# Substitutions in a helical minibinder against a Megamimivirinae GTP-binding protein

The surface this binder covers on its target, a GTP-binding protein from Megamimivirinae, consists mainly of a helix and a neighbouring loop. The helix displays a tryptophan and a phenylalanine among polar and basic side chains, while the loop offers a tyrosine and acidic residues. The binder, 64 residues long, lays two helices across this patch.

Target sequence: MSHNIASTIRNYYPKLFVKETIQNDFKLPPEKYDGHIEYKRTLINCDNIKIEQYATQMKWRIFQRKKLRATYFIGVDDDGSIYGLDNNELFESFKCFIEIANKINASIIGVNVIQINNKIIIKTGVMKKKMENEYIDFEDNNNY

Starting binder sequence: RTPKQRKQIDKQARQSRKAVKFYLQVVADYVNGKDVSLQEVESRGQLVIDTAKLLLRKIREAAQ

At the start, binder helix 1 runs from the target's loop residues E31, Y33 and D34 past its W60 to its Q64. Binder helix 2 follows the target's helix along Q53, T56, K59, W60 and F63. Every structure and outcome here reflects a computed view of the interface, not a laboratory measurement. Each variant is compared with its parent, the best design up to that point.

## 1. D35A

Within the binder, the D35A substitution leaves predicted affinity for the target about the same. Position 35 lies in the loop between the binder's helices, where neither aspartate nor alanine makes a lasting contact with the target. The modelled pose shifts, but the lost charge seems to matter little, and the parent stays.

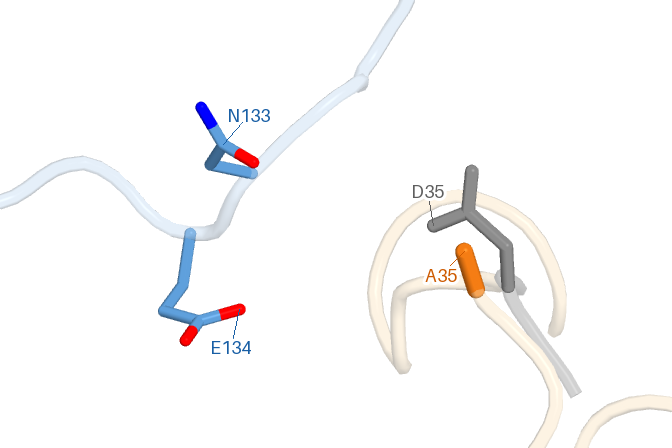
Close-up of D35A, with the old side chain in gray, the new one in orange, and target residues N133 and E134 in blue. Only one of the repeated predictions is pictured each time, with dashes for its possible hydrogen bonds; the discussion ignores those that don't recur across predictions.

## 2. Q15L

Variant Q15L is predicted to be a severely compromised binder and is set aside. In the parent, Q15 of helix 1 rests against target W60 and makes a backbone hydrogen bond to it. With leucine, the binder cannot be placed reliably on the target. The site may need glutamine's polar tip or its slim shape, but there are no dependable new contacts to check that against.

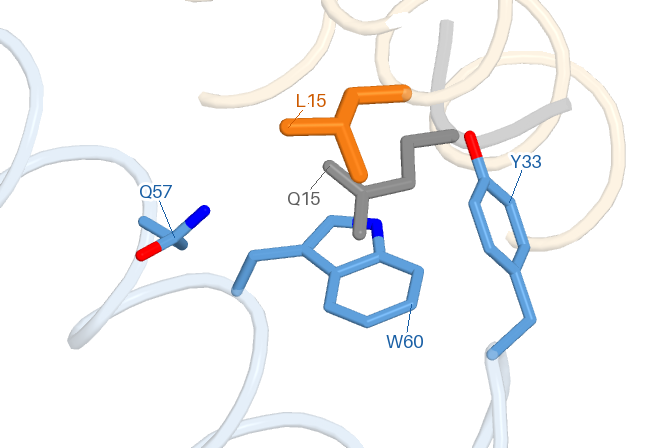
Q15L is shown with target residues Y33, Q57 and W60.

## 3. D50H

If the binder acquires D50H, the complex is expected to be far less stable. D50, on helix 2, lies against target T56, whereas the histidine variant has no convincing bound arrangement. A bulkier, mostly neutral ring may suit this spot less well than a small acid does. The parent keeps its aspartate.

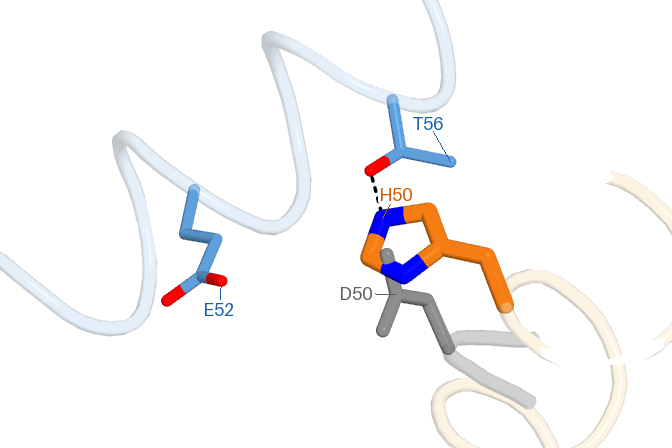
D50H is shown with target residues E52 and T56.

## 4. T51N

The T51N substitution sharply decreases the binder's predicted affinity and is not kept. Threonine and asparagine alike only graze target T56 and W60 from helix 2, yet the pose shifts. Binder Q15 trades its backbone hydrogen bond to target W60 for a bond to the backbone of target Y33. Binder K18 comes against Y33 too and loses its hydrogen bond to target Q64. The cost may therefore lie in how the whole binder sits.

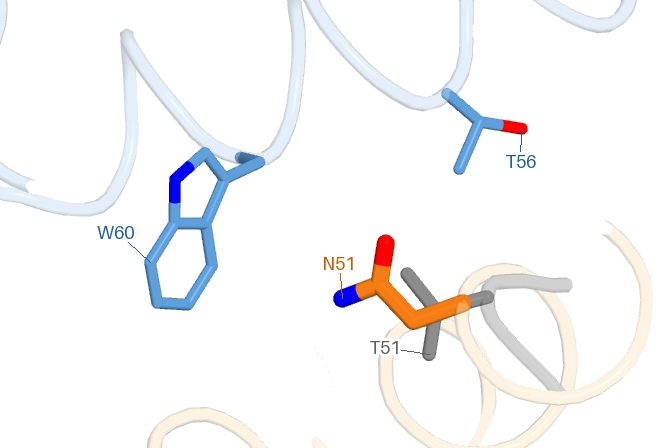
T51N appears beside target residues T56 and W60.

## 5. Q15W

Variant Q15W is modelled as a much poorer binder, so glutamine stays. The tryptophan lies against target Q57, W60 and R61 and hydrogen-bonds to the backbone of target Y33, but the backbone bond to W60 is gone. Elsewhere, binder K7 gains a salt bridge with target D78, and binder K18 loses its bond to target Q64. A large ring can touch more surface while, presumably, fitting the site less well.

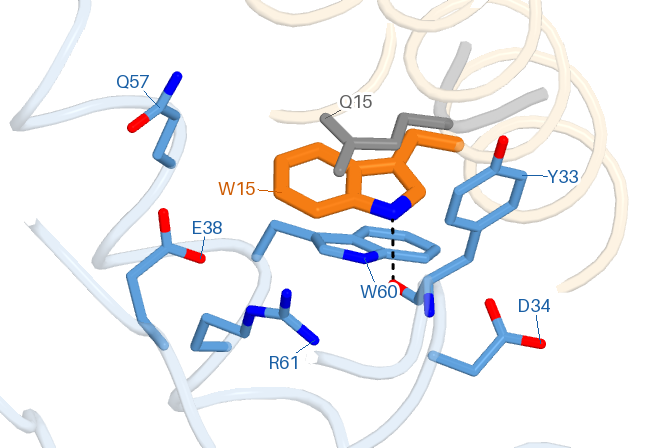
Q15W is shown among target residues Y33, D34, E38, Q57, W60 and R61.

## 6. L47Y

With L47Y in the binder, the predicted complex is much less stable. L47 of helix 2 nestles among target K59, W60 and F63, whose aliphatic stem and aromatic rings make a natural seat for leucine. The tyrosine variant settles into no trustworthy pose, plausibly because its long, rigid side chain does not fit that seat. Leucine is retained.

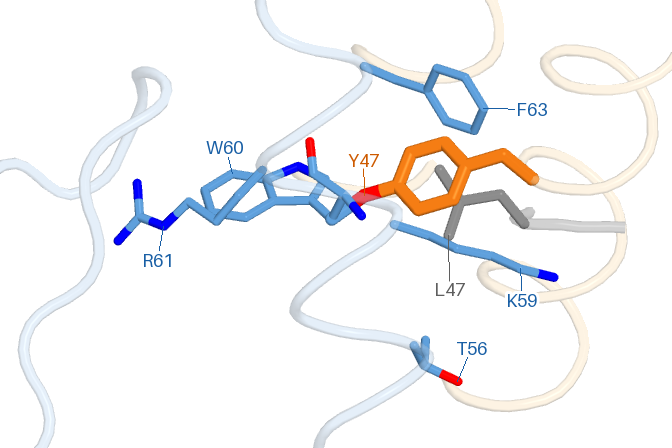
L47Y is shown with target residues T56, K59, W60, R61 and F63.

## 7. K58F

Within the binder, K58F increases predicted affinity for the target. The lysine, late in helix 2, has no persistent partner on the target, while phenylalanine leans on target Q53. Aromatic rings can lie against glutamine side chains, so this probably extends the packed surface. Salt bridges also form from binder K7 to target D78 and from binder K11 to target E38, while binder K18 loses its hydrogen bond to target Q64, so the benefit may not be wholly local. This variant becomes the parent.

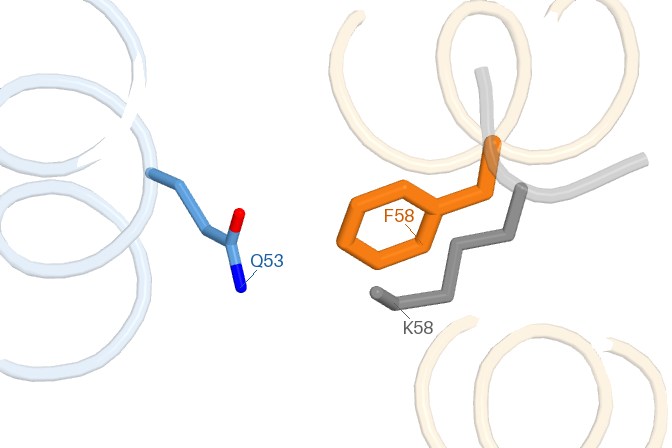
K58F appears beside target residue Q53.

## 8. F22Q

Variant F22Q is predicted to be an improved binder. On helix 1, phenylalanine simply rests against target Q64, whereas glutamine hydrogen-bonds to it. Binder Q15 also gains a hydrogen bond to the backbone of target Y33. An amide can both donate and accept hydrogen bonds, which likely makes it a better partner for this target glutamine than a ring is. The parent now carries K58F and F22Q.

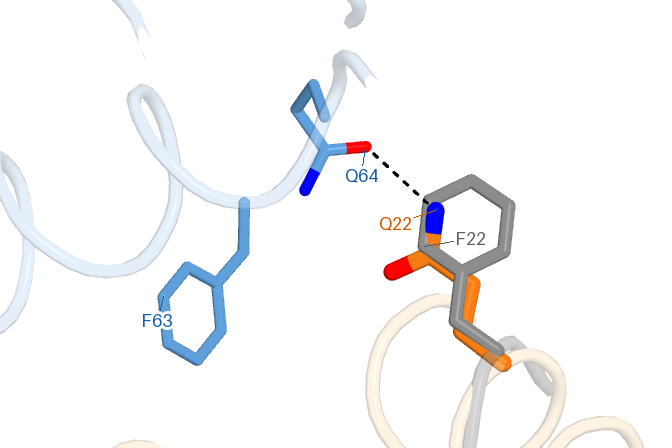
F22Q is shown with target residues F63 and Q64.

## 9. Q15Y

Should the binder take on Q15Y, the complex is expected to be far less stable. Tyrosine preserves the packing and backbone hydrogen bond with target W60 and adds a hydrogen bond to target R61, while binder K11 moves against target Y33. However, glutamine's bond to the Y33 backbone disappears. Taken with leucine and tryptophan, this suggests that the site prefers a slender, flexible, polar side chain. The parent is unchanged.

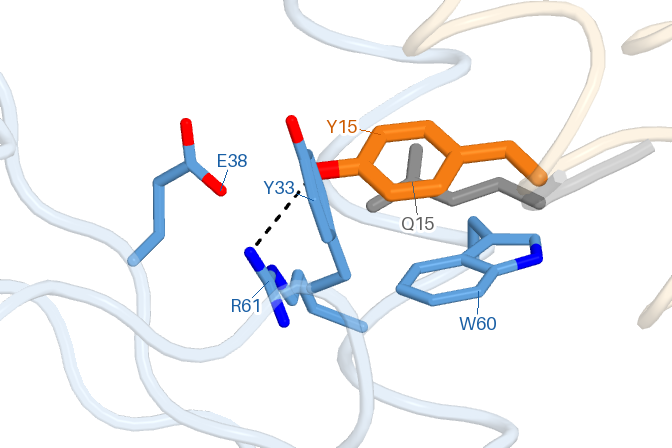
Q15Y is shown among target residues Y33, E38, W60 and R61.

## 10. Q22Y

The Q22Y substitution greatly lowers computed affinity and is dropped. The hydrogen bond to target Q64 gives way to plain packing, much as with the original phenylalanine. Both aromatic residues rank below glutamine here, which supports the inference that the amide pairing is what matters. Tyrosine's hydroxyl does not replace it.

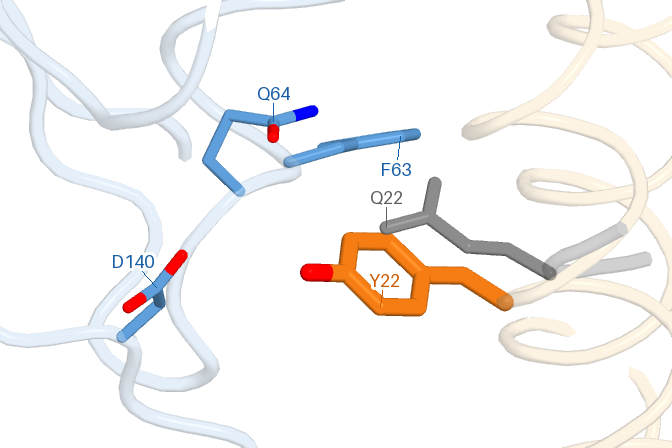
Q22Y is shown with target residues F63, Q64 and D140.

## 11. T51N

Variant T51N, now made in the parent carrying K58F and F22Q, is predicted to be a weaker binder. Either side chain again only brushes target T56 and W60. Binder Q15 gains packing against target Y33 but loses its backbone hydrogen bond to target W60. The penalty is smaller than in variant 4, although the recurring loss of that bond points to a shared, indirect cause. Threonine stays.

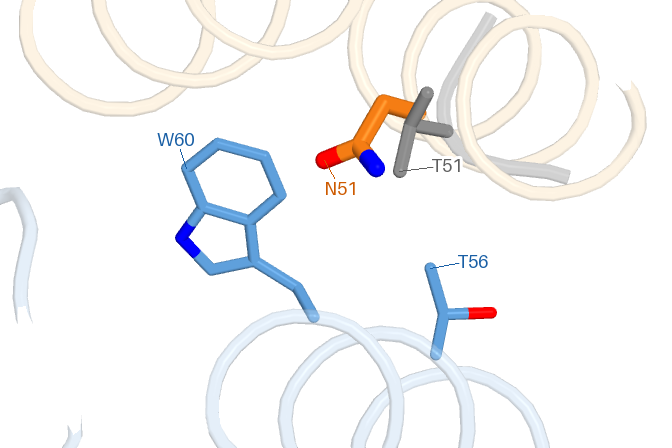
T51N is shown with target residues T56 and W60.

## 12. D50P

If the binder acquires D50P, the modelled complex becomes much less stable. In the current parent, D50 forms a salt bridge with target K59. Proline gives this up and sits against target T56, which binder L54 ceases to contact, while binder K11 and Q15 gain packing against target Y33. Both histidine and proline remove the negative charge, a possible common cause, and proline also tends to distort helices. The substitution is not carried forward.

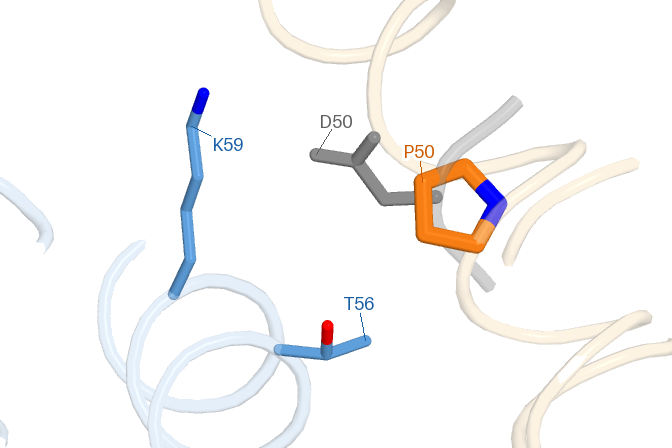
D50P appears beside target residues T56 and K59.

## 13. A19I

Within the binder, A19I causes a large drop in predicted affinity, so alanine remains. A19 of helix 1 scarcely reaches target W60, whereas isoleucine presses against it. Binder R57 gains contact with target I49, but binder Q15 loses its hydrogen bond to the backbone of target Y33. The branched side chain may crowd the tryptophan and disturb the fit nearby.

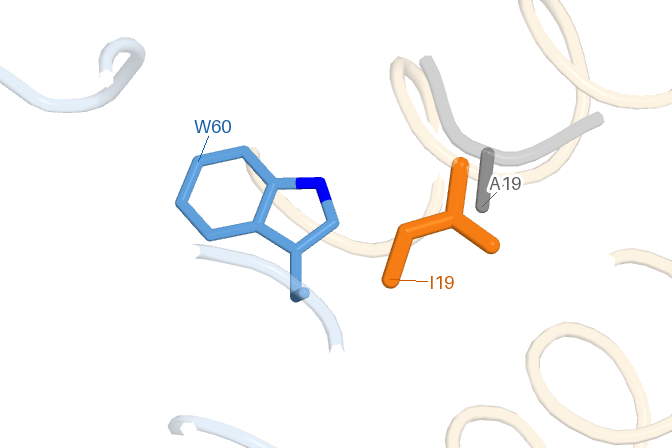
A19I is shown with target residue W60.

## 14. K18G

Variant K18G is computed to be a heavily compromised binder and is set aside. From helix 1, the lysine lies against target D34 and W60 and forms a salt bridge with D34, using both its hydrocarbon stem and its charged tip. Glycine holds no contact with the target. Losing those interactions is the likely cause, perhaps compounded by glycine's tendency to loosen helices.

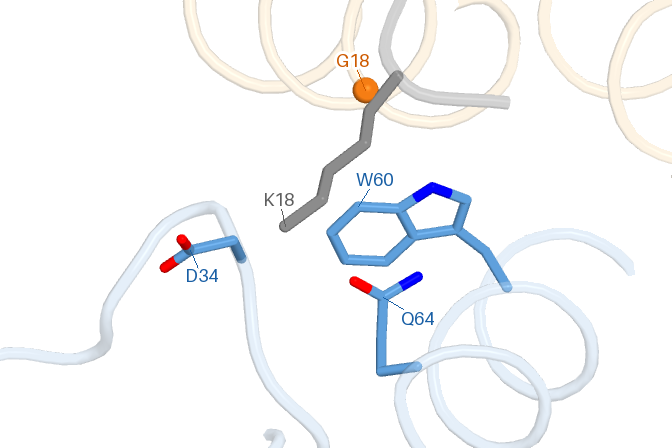
K18G is shown with target residues D34, W60 and Q64.

## 15. Q39H

With Q39H in the binder, the complex is expected to be about as stable as before. Q39, early in helix 2, makes only glancing contact with target K130, and histidine has no consistent contact at all. The position appears peripheral, and the parent stands.

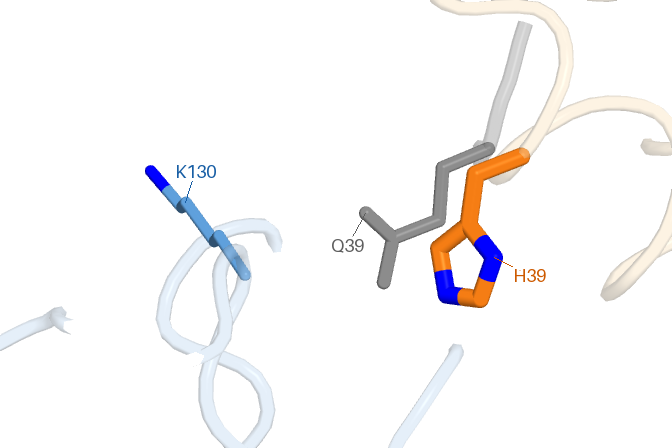
Q39H appears beside target residue K130.

## 16. T51D

The T51D substitution does not appreciably alter predicted affinity, and the parent keeps threonine. Aspartate skims target T56 and W60 just as threonine does. Since aspartate and asparagine are nearly the same size, bulk alone cannot account for the T51N results. The contacts at position 51 do not explain the difference.

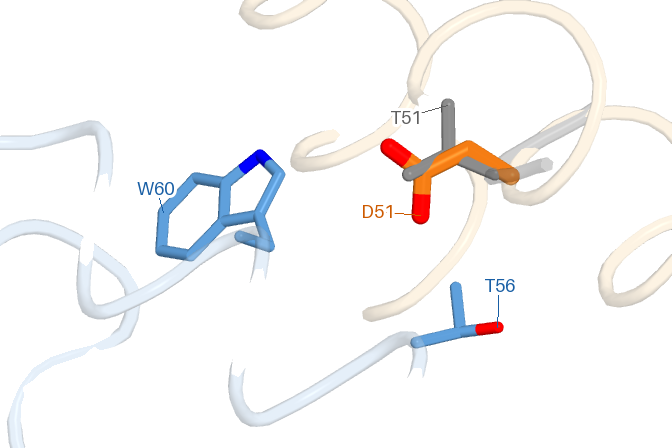
T51D is shown with target residues T56 and W60.

## 17. S43Q

Variant S43Q is modelled as roughly equivalent to the parent and is not adopted. Serine and glutamine both lie against target F63 from helix 2. There seems to be room for the longer side chain, but it finds no additional partner.

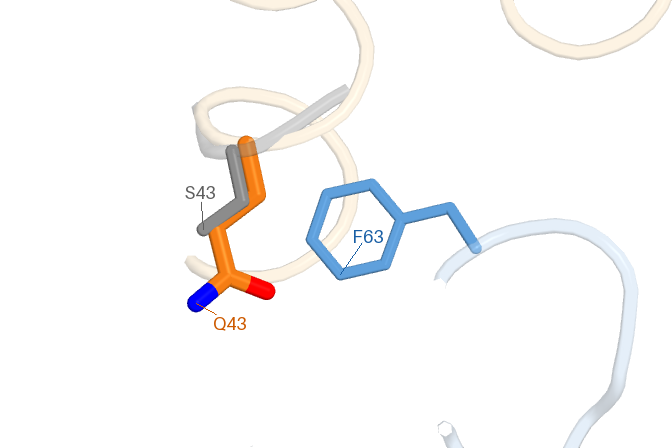
S43Q appears beside target residue F63.

## 18. R14F

Once the binder acquires R14F, the complex is predicted to be more stable. The arginine on helix 1 rests against target Y33, while phenylalanine covers both Y33 and target D34. Binder D10 and K11 also close in on Y33. Although an acidic loop might seem to call for arginine, this one makes no salt bridge there, and a flat ring probably fits the tyrosine better. The substitution is kept.

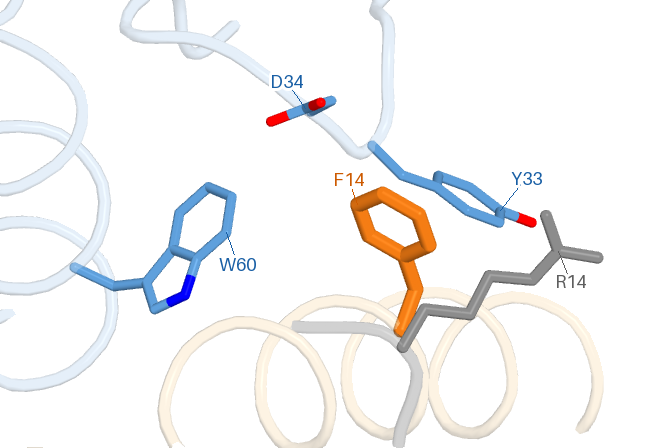
R14F is shown with target residues Y33, D34 and W60.

## The best design and what the target wants

The best design overall combines R14F, F22Q and K58F. Its predicted binding is far better than that of the starting sequence, and its interface is modelled with confidence.

Final binder sequence: RTPKQRKQIDKQAFQSRKAVKQYLQVVADYVNGKDVSLQEVESRGQLVIDTAKLLLRFIREAAQ

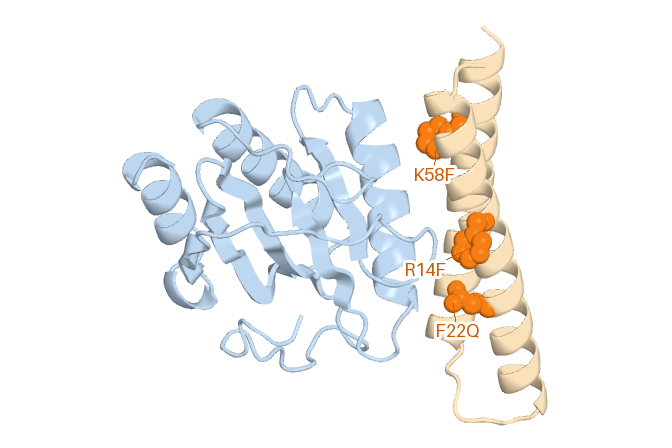
The whole final complex is shown with the target in pale blue, the binder in pale orange, and the side chains from R14F, F22Q and K58F as orange spheres.

The predictions favor a binder fitted closely around target W60. On helix 1, that means glutamine at position 15, linking W60 to the backbone of target Y33, lysine at 18, spanning W60 and target D34, and a small residue at 19. On helix 2, it means leucine at 47, seated among target K59, W60 and F63, and aspartate at 50, paired with K59.

Around this core, the predictions favor phenylalanine at binder position 14 against target Y33 and D34, phenylalanine at 58 against target Q53, and a hydrogen-bonding amide at 22 facing target Q64. In the final model, binder K7, K11 and R57 also pair with acidic target residues, binder R44 engages target F63, and binder L54 lies on target Q53 and T56, though no variant tests these positions.

Binder positions 35, 39 and 43 tolerate the substitutions tried without predicted gain, as does 51 with aspartate. The predictions argue against leucine or aromatic rings at 15, glycine at 18, isoleucine at 19, aromatic rings at 22, tyrosine at 47, histidine or proline at 50, and asparagine at 51. In this series, new aromatic rings are favored toward the edge of the interface, at 14 and 58, while added bulk at 15, 19 and 47, directly against target W60, is disfavored.